# Side-chain changes in a nanobody designed against a Streptomyces RelE/ParE family toxin

The binder covered a surface formed by the target's N-terminal strand, the helices beside it and a nearby loop. The target was a type II toxin-antitoxin system toxin of the RelE/ParE family from Streptomyces, or possibly one domain of it, and the binder was a 126-residue nanobody (VHH).

Target sequence: MYKLRYSPPVEAVWDSLPDQARDEFTRAIAAACDDPWKHTKPRGEDPRDVRRILHLQHTVAGLLIMEAATFGRIYVDSLDYLS

Starting nanobody sequence: EVQLVESGGGLVQAGDSLRLSCTASGRSVSKSTTAWFRQAPGKEREFVSVILVKLGLIDYADSVRGRFSISADSAKNTVYLQMNSLKPEDTAVYYCAVDGGDERVLSPDENDYAHWGQGTQVTVSS

Computed backbone of the complex, before any changes:
């Protein structure tokens, strides 16, 4: 399991989401915490890019993967509502 | 002052269920990450389960996944650990822990938790 951290702007967007978007994001971020490389897309062309995109039906999130000796980390640095 | 009080431990038979409670004071569980850890005699403390109430995010150690469930009751400022299909290897002191209050974190790492209860003993006989 990767450690999850998220920014205050992400929390603010989360607070405004309808239930369907919240449920979708929660399921996807839980999967990313188990294996972020498998459950996210690279932001650019390089599949090893630590900058990830989580593009869902109702939201898109930017993530950063930070590997470590004991526990890797995922930082959610953006969350946008798509409707 | 943040205080956590665990309750609900006891002696049970293999296959039985128990529900542990962790009641917080000085901190809102709805704005916190709360985790359960356990320590068996002669072993290191290990992660059991975690809940980040704000996002509704939950995770479990592989050894308890499918048997244990974590939940929160924000009105009672309490986090629960429902333990089903208990095995002798679940015998341990169970601790609840909560983050430092300014974190937006979901973590299996005991070092990310600032406040700890005194623990409750769970003993599962075969």
């Amino acid at each position: 399991m990767y450690k999850l951290r998220y920014s205050p702007p992400v929390e603010a967007v989360w607070d405004s989401l309808p239930d369907q978007a919240r449920d979708e994001f929660t399921r996807a971020i839980a999967a990313a915490c188990d294996d972020p490389w498998k459950h996210t897309k690279p932001r650019g062309e390089d599949p090893r890019d630590v900058r990830r995109i989580l593009h869902l039906q109702h939201t898109v999130a930017g993530l950063l993967i930070m590997e470590a000796a004991t526990f890797g980390r995922i930082y959610v640095d953006s969350l946008d509502y798509l409707s | 002052e943040v205080q956590l009080v665990e309750s609900g431990g006891g002696l049970v038979q293999a296959g039985d269920s128990l529900r542990l409670s962790c009641t917080a004071s000085g901190r809102s569980v709805s704005k916190s990450t709360t985790a359960w850890f356990r320590q068996a005699p002669g072993k290191e403390r290990e992660f059991v389960s975690v809940i980040l109430v704000k996002l509704g995010l939950i995770d479990y150690a592989d050894s308890v996944r499918g048997r244990f469930s974590i939940s929160a009751d924000s009105a009672k400022n309490t986090v629960y650990l429902q333990m089903n299909s208990l095995k002798p290897e679940d015998t341990a002191v169970y601790y609840c822990a909560v983050d430092g209050g300014d974190e937006r974190v979901l973590s299996p790492d005991e070092n990310d938790y600032a406040h700890w209860g005194q623990g409750t003993q769970v003993t599962v006989s075969s």

Residues were numbered sequentially along each chain, without an antibody numbering scheme. At the start, CDR2 lay mainly against the target's helices, while CDR3 ran along the strand from Lys3 to Tyr6. All structures and effects on binding were computed from predicted models of the interface, and none was measured. Each variant was made from, and compared with, the best design up to that point, called the parent.

## 1. Leu57Gln and Asp109Gly

Leu57Gln in CDR2 together with Asp109Gly in CDR3 greatly reduced predicted binding. In the parent, Leu57 rested on the target's helical residues Thr26, Ile29 and Ala30, while Asp109 formed a salt bridge with target Lys3 and lay against Phe71. The variant could not be placed with confidence. A polar amide on a largely nonpolar patch and the loss of a charge pair were both plausible causes, but their effects could not be separated.

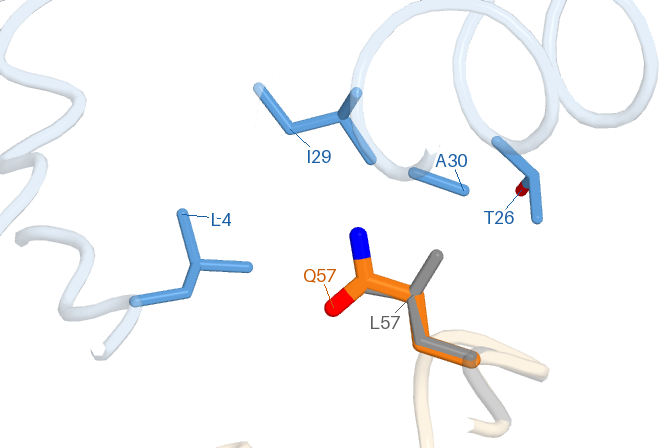
Leu57Gln laid onto the parent's pose near target Thr26, Ile29 and Ala30, with the old side chain gray, the new one orange and target residues blue. Each close-up shows one of several predicted models, with close polar atoms joined by dashes; the description keeps to bonds found in a majority of the models.

## 2. Asp109Phe

With Asp109Phe alone, the design ranked far worse, and no reliable pose emerged. An aromatic ring might in principle have packed against target Phe71, but it could not replace the salt bridge to Lys3. This suggested that the site favored a small acidic residue over added hydrophobic surface.

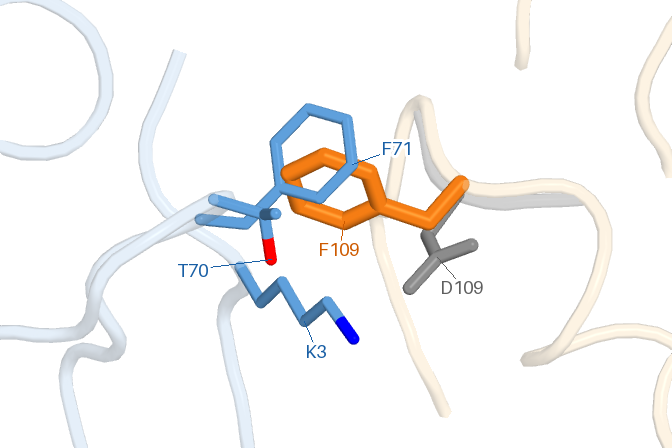
Asp109Phe laid onto the parent's pose beside target Lys3 and Phe71.

## 3. Lys54Ser and Leu55Val

The CDR2 pair Lys54Ser and Leu55Val was computed to be unfavorable. Lys54 had lain against target Glu11, hydrogen-bonded through the backbone to Trp14 and formed a salt bridge with Asp15, whereas serine only grazed Tyr6 and Asp15. Val55 kept the leucine's contact with target Trp14 and its backbone hydrogen bond to Thr26, but no longer reached Tyr6.

In CDR3, Arg104 also lost its backbone hydrogen bond to target Tyr6, and Ser107 its contact with Lys3. Shortening both side chains probably loosened the fit, although neither change was tested alone.

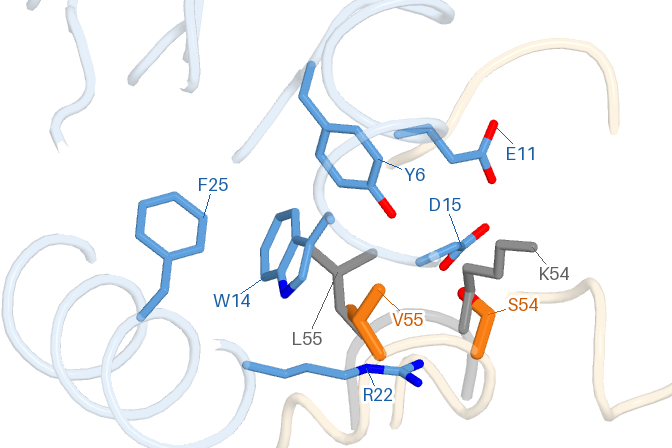
Lys54Ser and Leu55Val near target Tyr6, Glu11, Trp14 and Asp15.

## 4. Leu57Phe

The Leu57Phe variant was expected to be a much weaker binder. The leucine's packing against target Thr26, Ile29 and Ala30 gave way to an uncertain pose. Because phenylalanine is also hydrophobic, the likely problem was shape: a broad, rigid ring may not have fitted the helix surface as the branched leucine did.

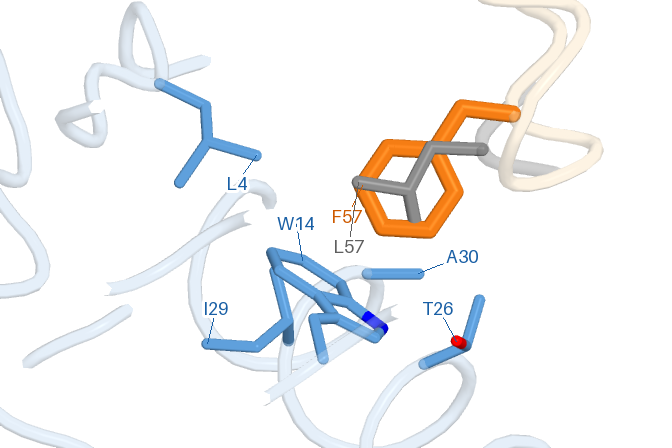
Leu57Phe beside target Trp14, Thr26, Ile29 and Ala30.

## 5. Asp112Lys

Asp112Lys in CDR3 sharply reduced predicted binding. Like Asp109, the parent's Asp112 formed a salt bridge with target Lys3. Reversing the charge removed that pairing and presumably brought repulsion in its place, though the model gave no dependable pose in which to check this.

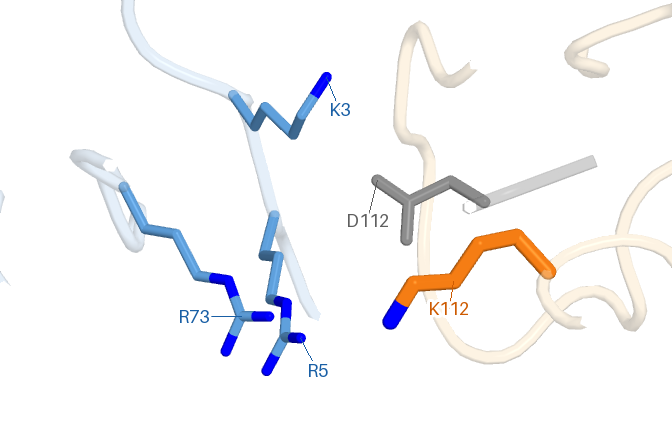
Asp112Lys near target Lys3, Arg5 and Arg73.

## 6. Val105Ile

Val105Ile in CDR3 improved predicted binding. Valine had made only glancing contact with the target's strand residues Leu4 and Arg5, whereas isoleucine packed against Arg5. The extra carbon probably reached the aliphatic part of the arginine while preserving the β-branching that suits an extended backbone. This variant became the parent.

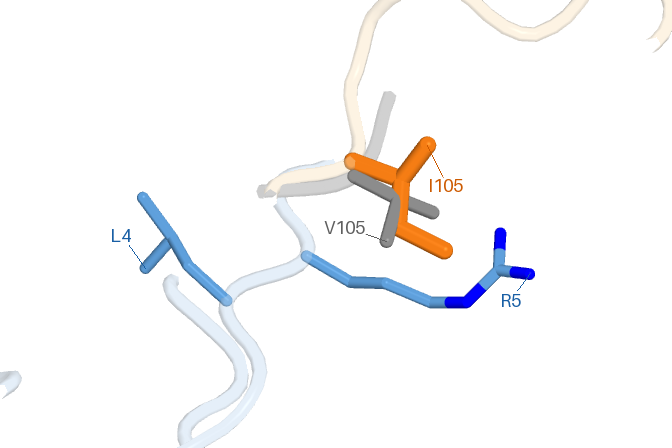
Val105Ile beside target Leu4 and Arg5.

## 7. Glu103Asp and Asp112Gly

Combining Glu103Asp and Asp112Gly in CDR3 gave a design that ranked far worse and had no well-defined pose. Glu103 had sat near the similarly charged target Glu11, and aspartate kept that charge on a shorter side chain. Glycine removed the salt bridge from Asp112 to target Lys3 and may have made the loop more flexible. The result was consistent with a need for Asp112, but did not isolate it.

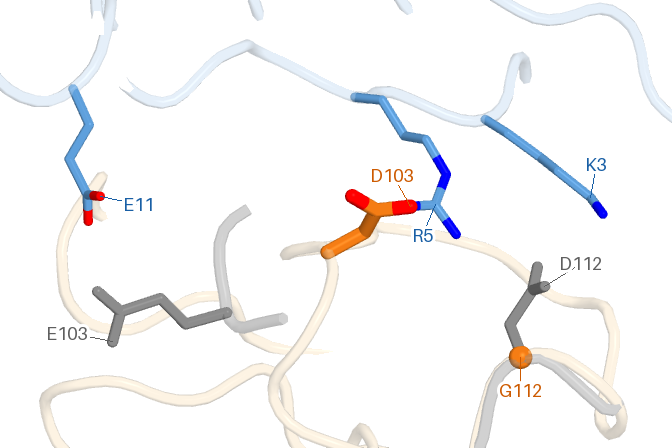
Glu103Asp and Asp112Gly laid onto the parent's pose near target Lys3, Arg5 and Glu11.

## 8. Arg104Val

Arg104Val in CDR3 was computed to be strongly unfavorable. The arginine had formed a backbone-to-backbone hydrogen bond with target Tyr6, packed along Tyr6, Pro8 and Glu11, and made a salt bridge with Glu11. With valine, the binder's placement became uncertain. A short, nonpolar side chain probably could neither span this junction of strand and helix nor supply its polar contacts.

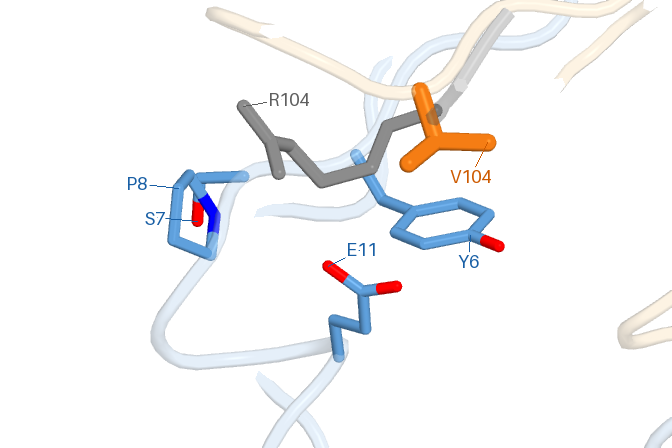
Arg104Val near target Tyr6, Ser7, Pro8 and Glu11.

## 9. Pro108Asn

Predicted binding fell steeply with Pro108Asn in CDR3. Proline had packed against the target's loop residues Met1 and Phe71, and asparagine retained only Met1. The binder's Asp109 also lost Phe71, and Leu52 in CDR2 lost Tyr6. These wider losses suggested that the proline ring helped to shape CDR3 as well as providing a nonpolar surface.

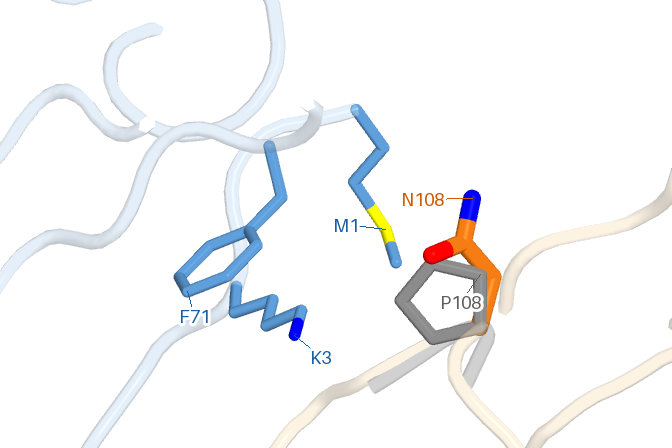
Pro108Asn near target Met1, Lys3 and Phe71.

## 10. Val50Phe

The CDR2 change Val50Phe ranked far worse than the parent. Valine only brushed target Met1 in this parent, and phenylalanine did no more, but the binder shifted. Leu52 lost target Tyr6, and Lys54 lost its packing and salt bridge with Glu11.

New contacts appeared, including a salt bridge from binder Lys31 to target Asp15 and packing of Leu55 on Ile29 and Glu103 on Arg73, but they did not compensate. The larger ring apparently could not be accommodated in the original orientation.

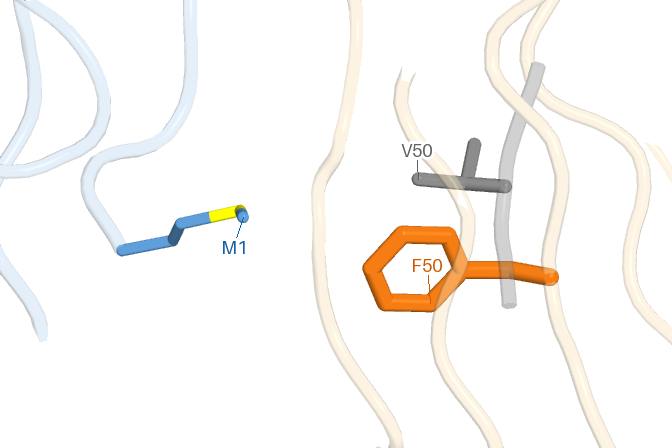
Val50Phe beside target Met1.

## 11. Asp109Trp

Asp109Trp was expected to yield a far weaker binder. The aspartate's salt bridge to target Lys3 and its contact with Phe71 were replaced by no trustworthy arrangement. As with phenylalanine at this position, lost charge, added bulk or both could have been responsible.

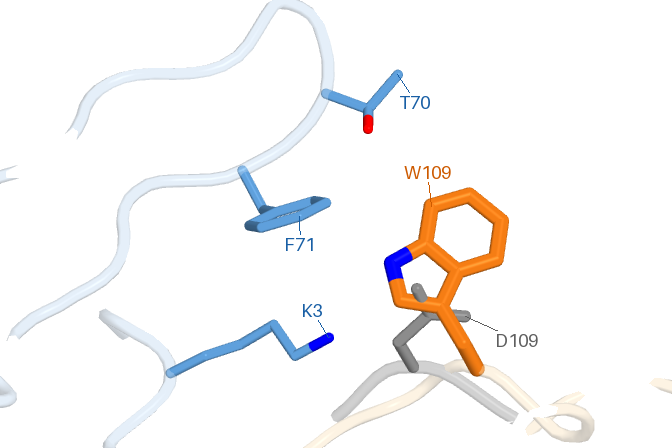
Asp109Trp near target Lys3, Thr70 and Phe71.

## 12. Val53Leu and Leu106Tyr

Val53Leu in CDR2 with Leu106Tyr in CDR3 was computed to be favorable. Neither residue at position 53 made a persistent contact with the target. Tyr106 kept the leucine's packing on target Met1 and Leu4 and its backbone hydrogen bond with Leu4, and additionally reached Cys33 in a helix.

That longer reach offered a plausible explanation, but an indirect contribution from Leu53 could not be excluded. Both changes were carried forward into the new parent.

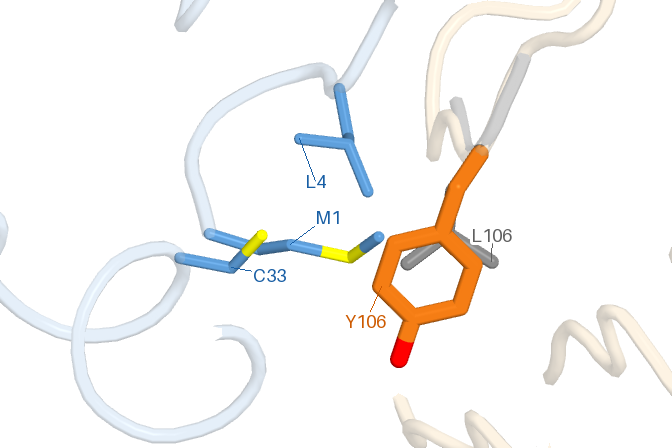
Leu106Tyr beside target Met1, Leu4 and Cys33.

## 13. Leu57Asp

Leu57Asp made the design rank far worse. In this parent, Leu57 lay on target Ile29 and Ala30; with aspartate, no convincing pose was found. Burying a carboxylate against nonpolar side chains would be costly. Together with the glutamine and phenylalanine variants, this pointed to a site selective for both hydrophobicity and shape.

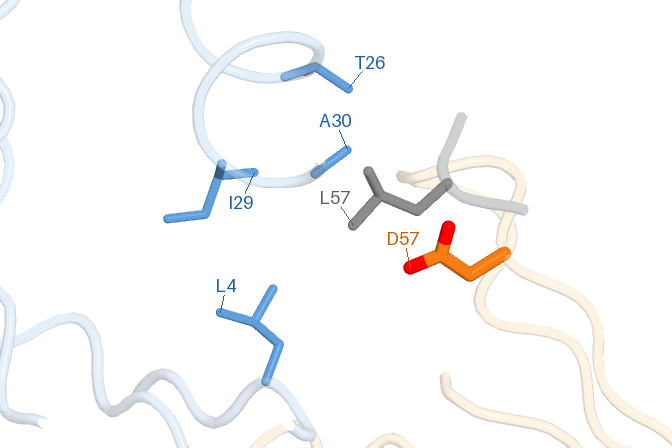
Leu57Asp near target Thr26, Ile29 and Ala30.

## 14. Pro108Trp

With Pro108Trp, predicted binding was greatly reduced. Tryptophan kept the proline's contacts with target Met1 and Phe71 and added Lys3, yet binder Val50 lost Met1 and Asp109 lost Phe71. As with asparagine, removing the proline seemed to disturb other residues, so extra contact at this one position brought no net benefit.

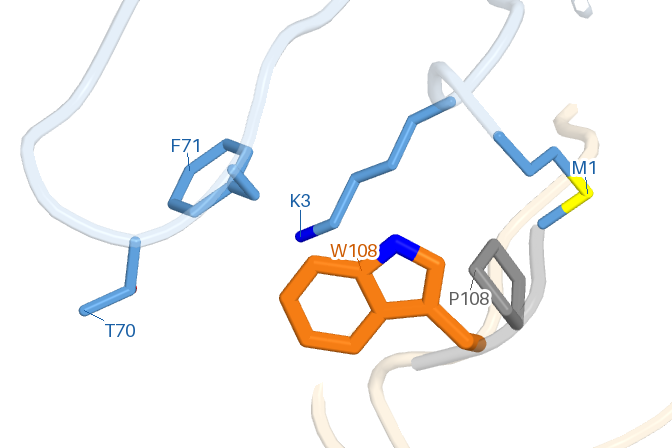
Pro108Trp near target Met1, Lys3 and Phe71.

## 15. Leu55Tyr

Leu55Tyr in CDR2 greatly improved predicted binding. Tyrosine retained the leucine's packing on target Tyr6 and Trp14, and gave up the backbone hydrogen bond to Thr26 while gaining packing and a hydrogen bond with Asp15. A ring tipped with a hydroxyl appeared well matched to this aromatic patch with an acidic rim.

Elsewhere, binder Leu57 gained contact with target Trp14, and Arg104 gained packing on Pro8 and another hydrogen bond to the Tyr6 backbone. Lys54 lost its packing on Trp14, and the salt bridges from Glu103 to Arg5 and from Arg104 to Glu11 disappeared, suggesting that these were dispensable here. The variant became the parent.

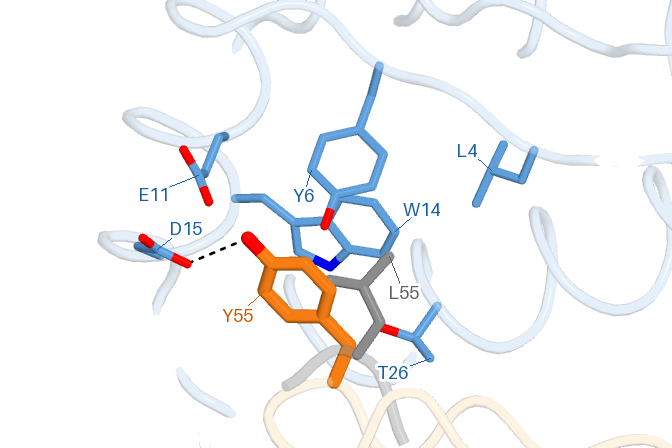
Leu55Tyr near target Tyr6, Trp14, Asp15 and Thr26.

## 16. Arg104Trp

The Arg104Trp variant ranked worse. Arginine had hydrogen-bonded to the target's Tyr6 backbone and packed on Tyr6, Pro8 and Glu11. Tryptophan lay instead against Lys3, Leu4, Arg5, Met66 and Arg73, while binder Leu52, Ile105 and Pro108 lost their contacts with Tyr6, Arg5 and Lys3, respectively. Like valine, it apparently could not reproduce the arginine's combination of reach and hydrogen bonding.

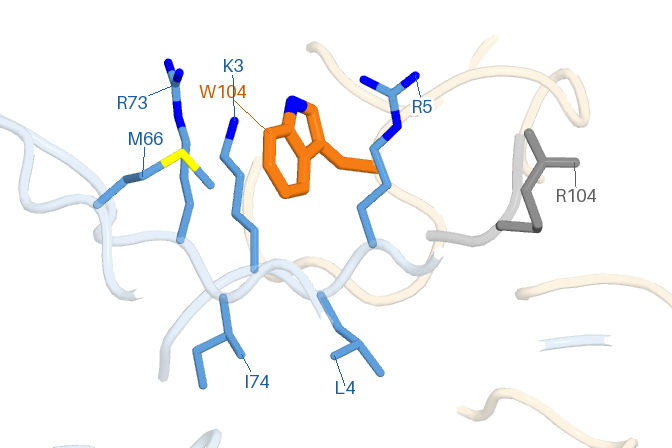
Arg104Trp with the parent laid onto the new pose, near target Lys3, Leu4, Arg5, Met66 and Arg73.

## 17. Pro108Trp and Asp112Trp

Pro108Trp combined with Asp112Trp was computed to be highly unfavorable. Trp108 kept contact with target Met1 and Phe71 and hydrogen-bonded to the Met1 backbone, but lacked the proline's contact with Lys3. Trp112 packed on Lys3 and Arg5 in place of the aspartate's salt bridge to Lys3.

Binder Arg104 regained its salt bridge with target Glu11, but Val50 lost Met1, and Leu57 lost Trp14 and Ile29. Since Pro108Trp had already ranked far worse in an earlier parent, the share due to Asp112Trp remained unclear.

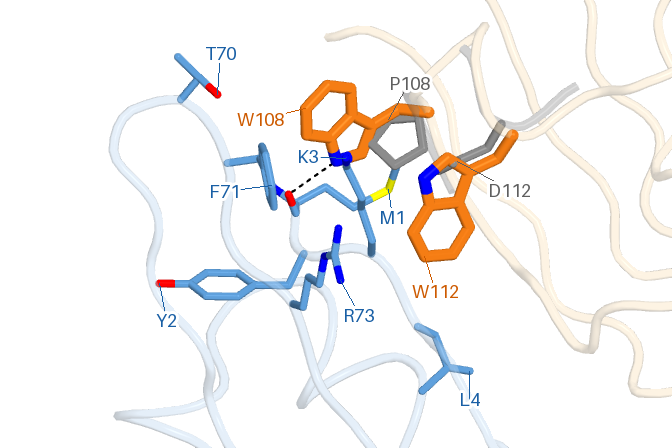
Pro108Trp and Asp112Trp near target Met1, Lys3, Phe71 and Arg73.

## The best design and the preferences of the target

The best design was variant 15, which carried Val53Leu, Leu55Tyr, Val105Ile and Leu106Tyr. It ranked far better than the starting nanobody, and its interface was predicted with confidence.

Final sequence: EVQLVESGGGLVQAGDSLRLSCTASGRSVSKSTTAWFRQAPGKEREFVSVILLKYGLIDYADSVRGRFSISADSAKNTVYLQMNSLKPEDTAVYYCAVDGGDERIYSPDENDYAHWGQGTQVTVSS

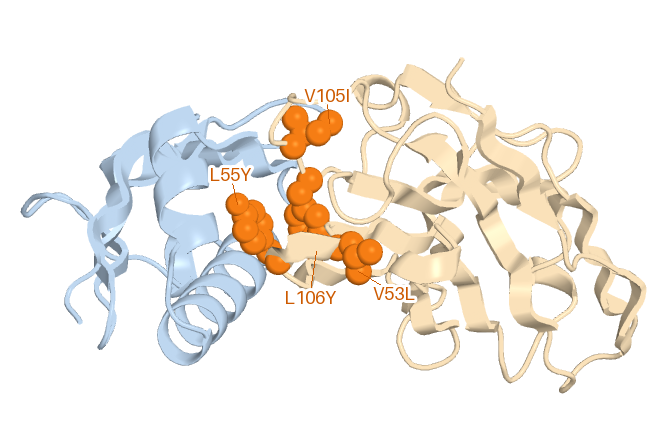
The whole final complex, with the target pale blue, the binder pale orange and side chains that differ from the start shown as orange spheres.

Along the target's strand, the predictions favored a CDR3 held by backbone hydrogen bonds from Arg104 to Tyr6 and from residue 106 to Leu4. They favored the long, hydrogen-bonding arginine at 104, isoleucine at 105 against target Arg5, and tyrosine at 106 reaching Cys33, the last tested only alongside Leu53. Compact, rigid Pro108 was preferred against target Met1 and Phe71, with the acidic Asp109 and Asp112 both paired to Lys3.

On the helices, the predictions favored tyrosine at binder position 55 against target Tyr6, Trp14 and Asp15, and leucine at 57 on Trp14, Thr26, Ile29 and Ala30. Positively charged Lys54 complemented target Glu11 and Asp15, although its role was not isolated, and a small valine at 50 suited the space beside Met1.

The predictions argued against removing either acid near target Lys3, replacing binder Arg104 or Pro108, shortening residues 54 and 55 together, placing a polar residue at 57, or putting aromatic bulk at 50 or 57. Larger side chains were favored where they extended an existing contact while preserving the backbone pairing and the salt bridges to Lys3.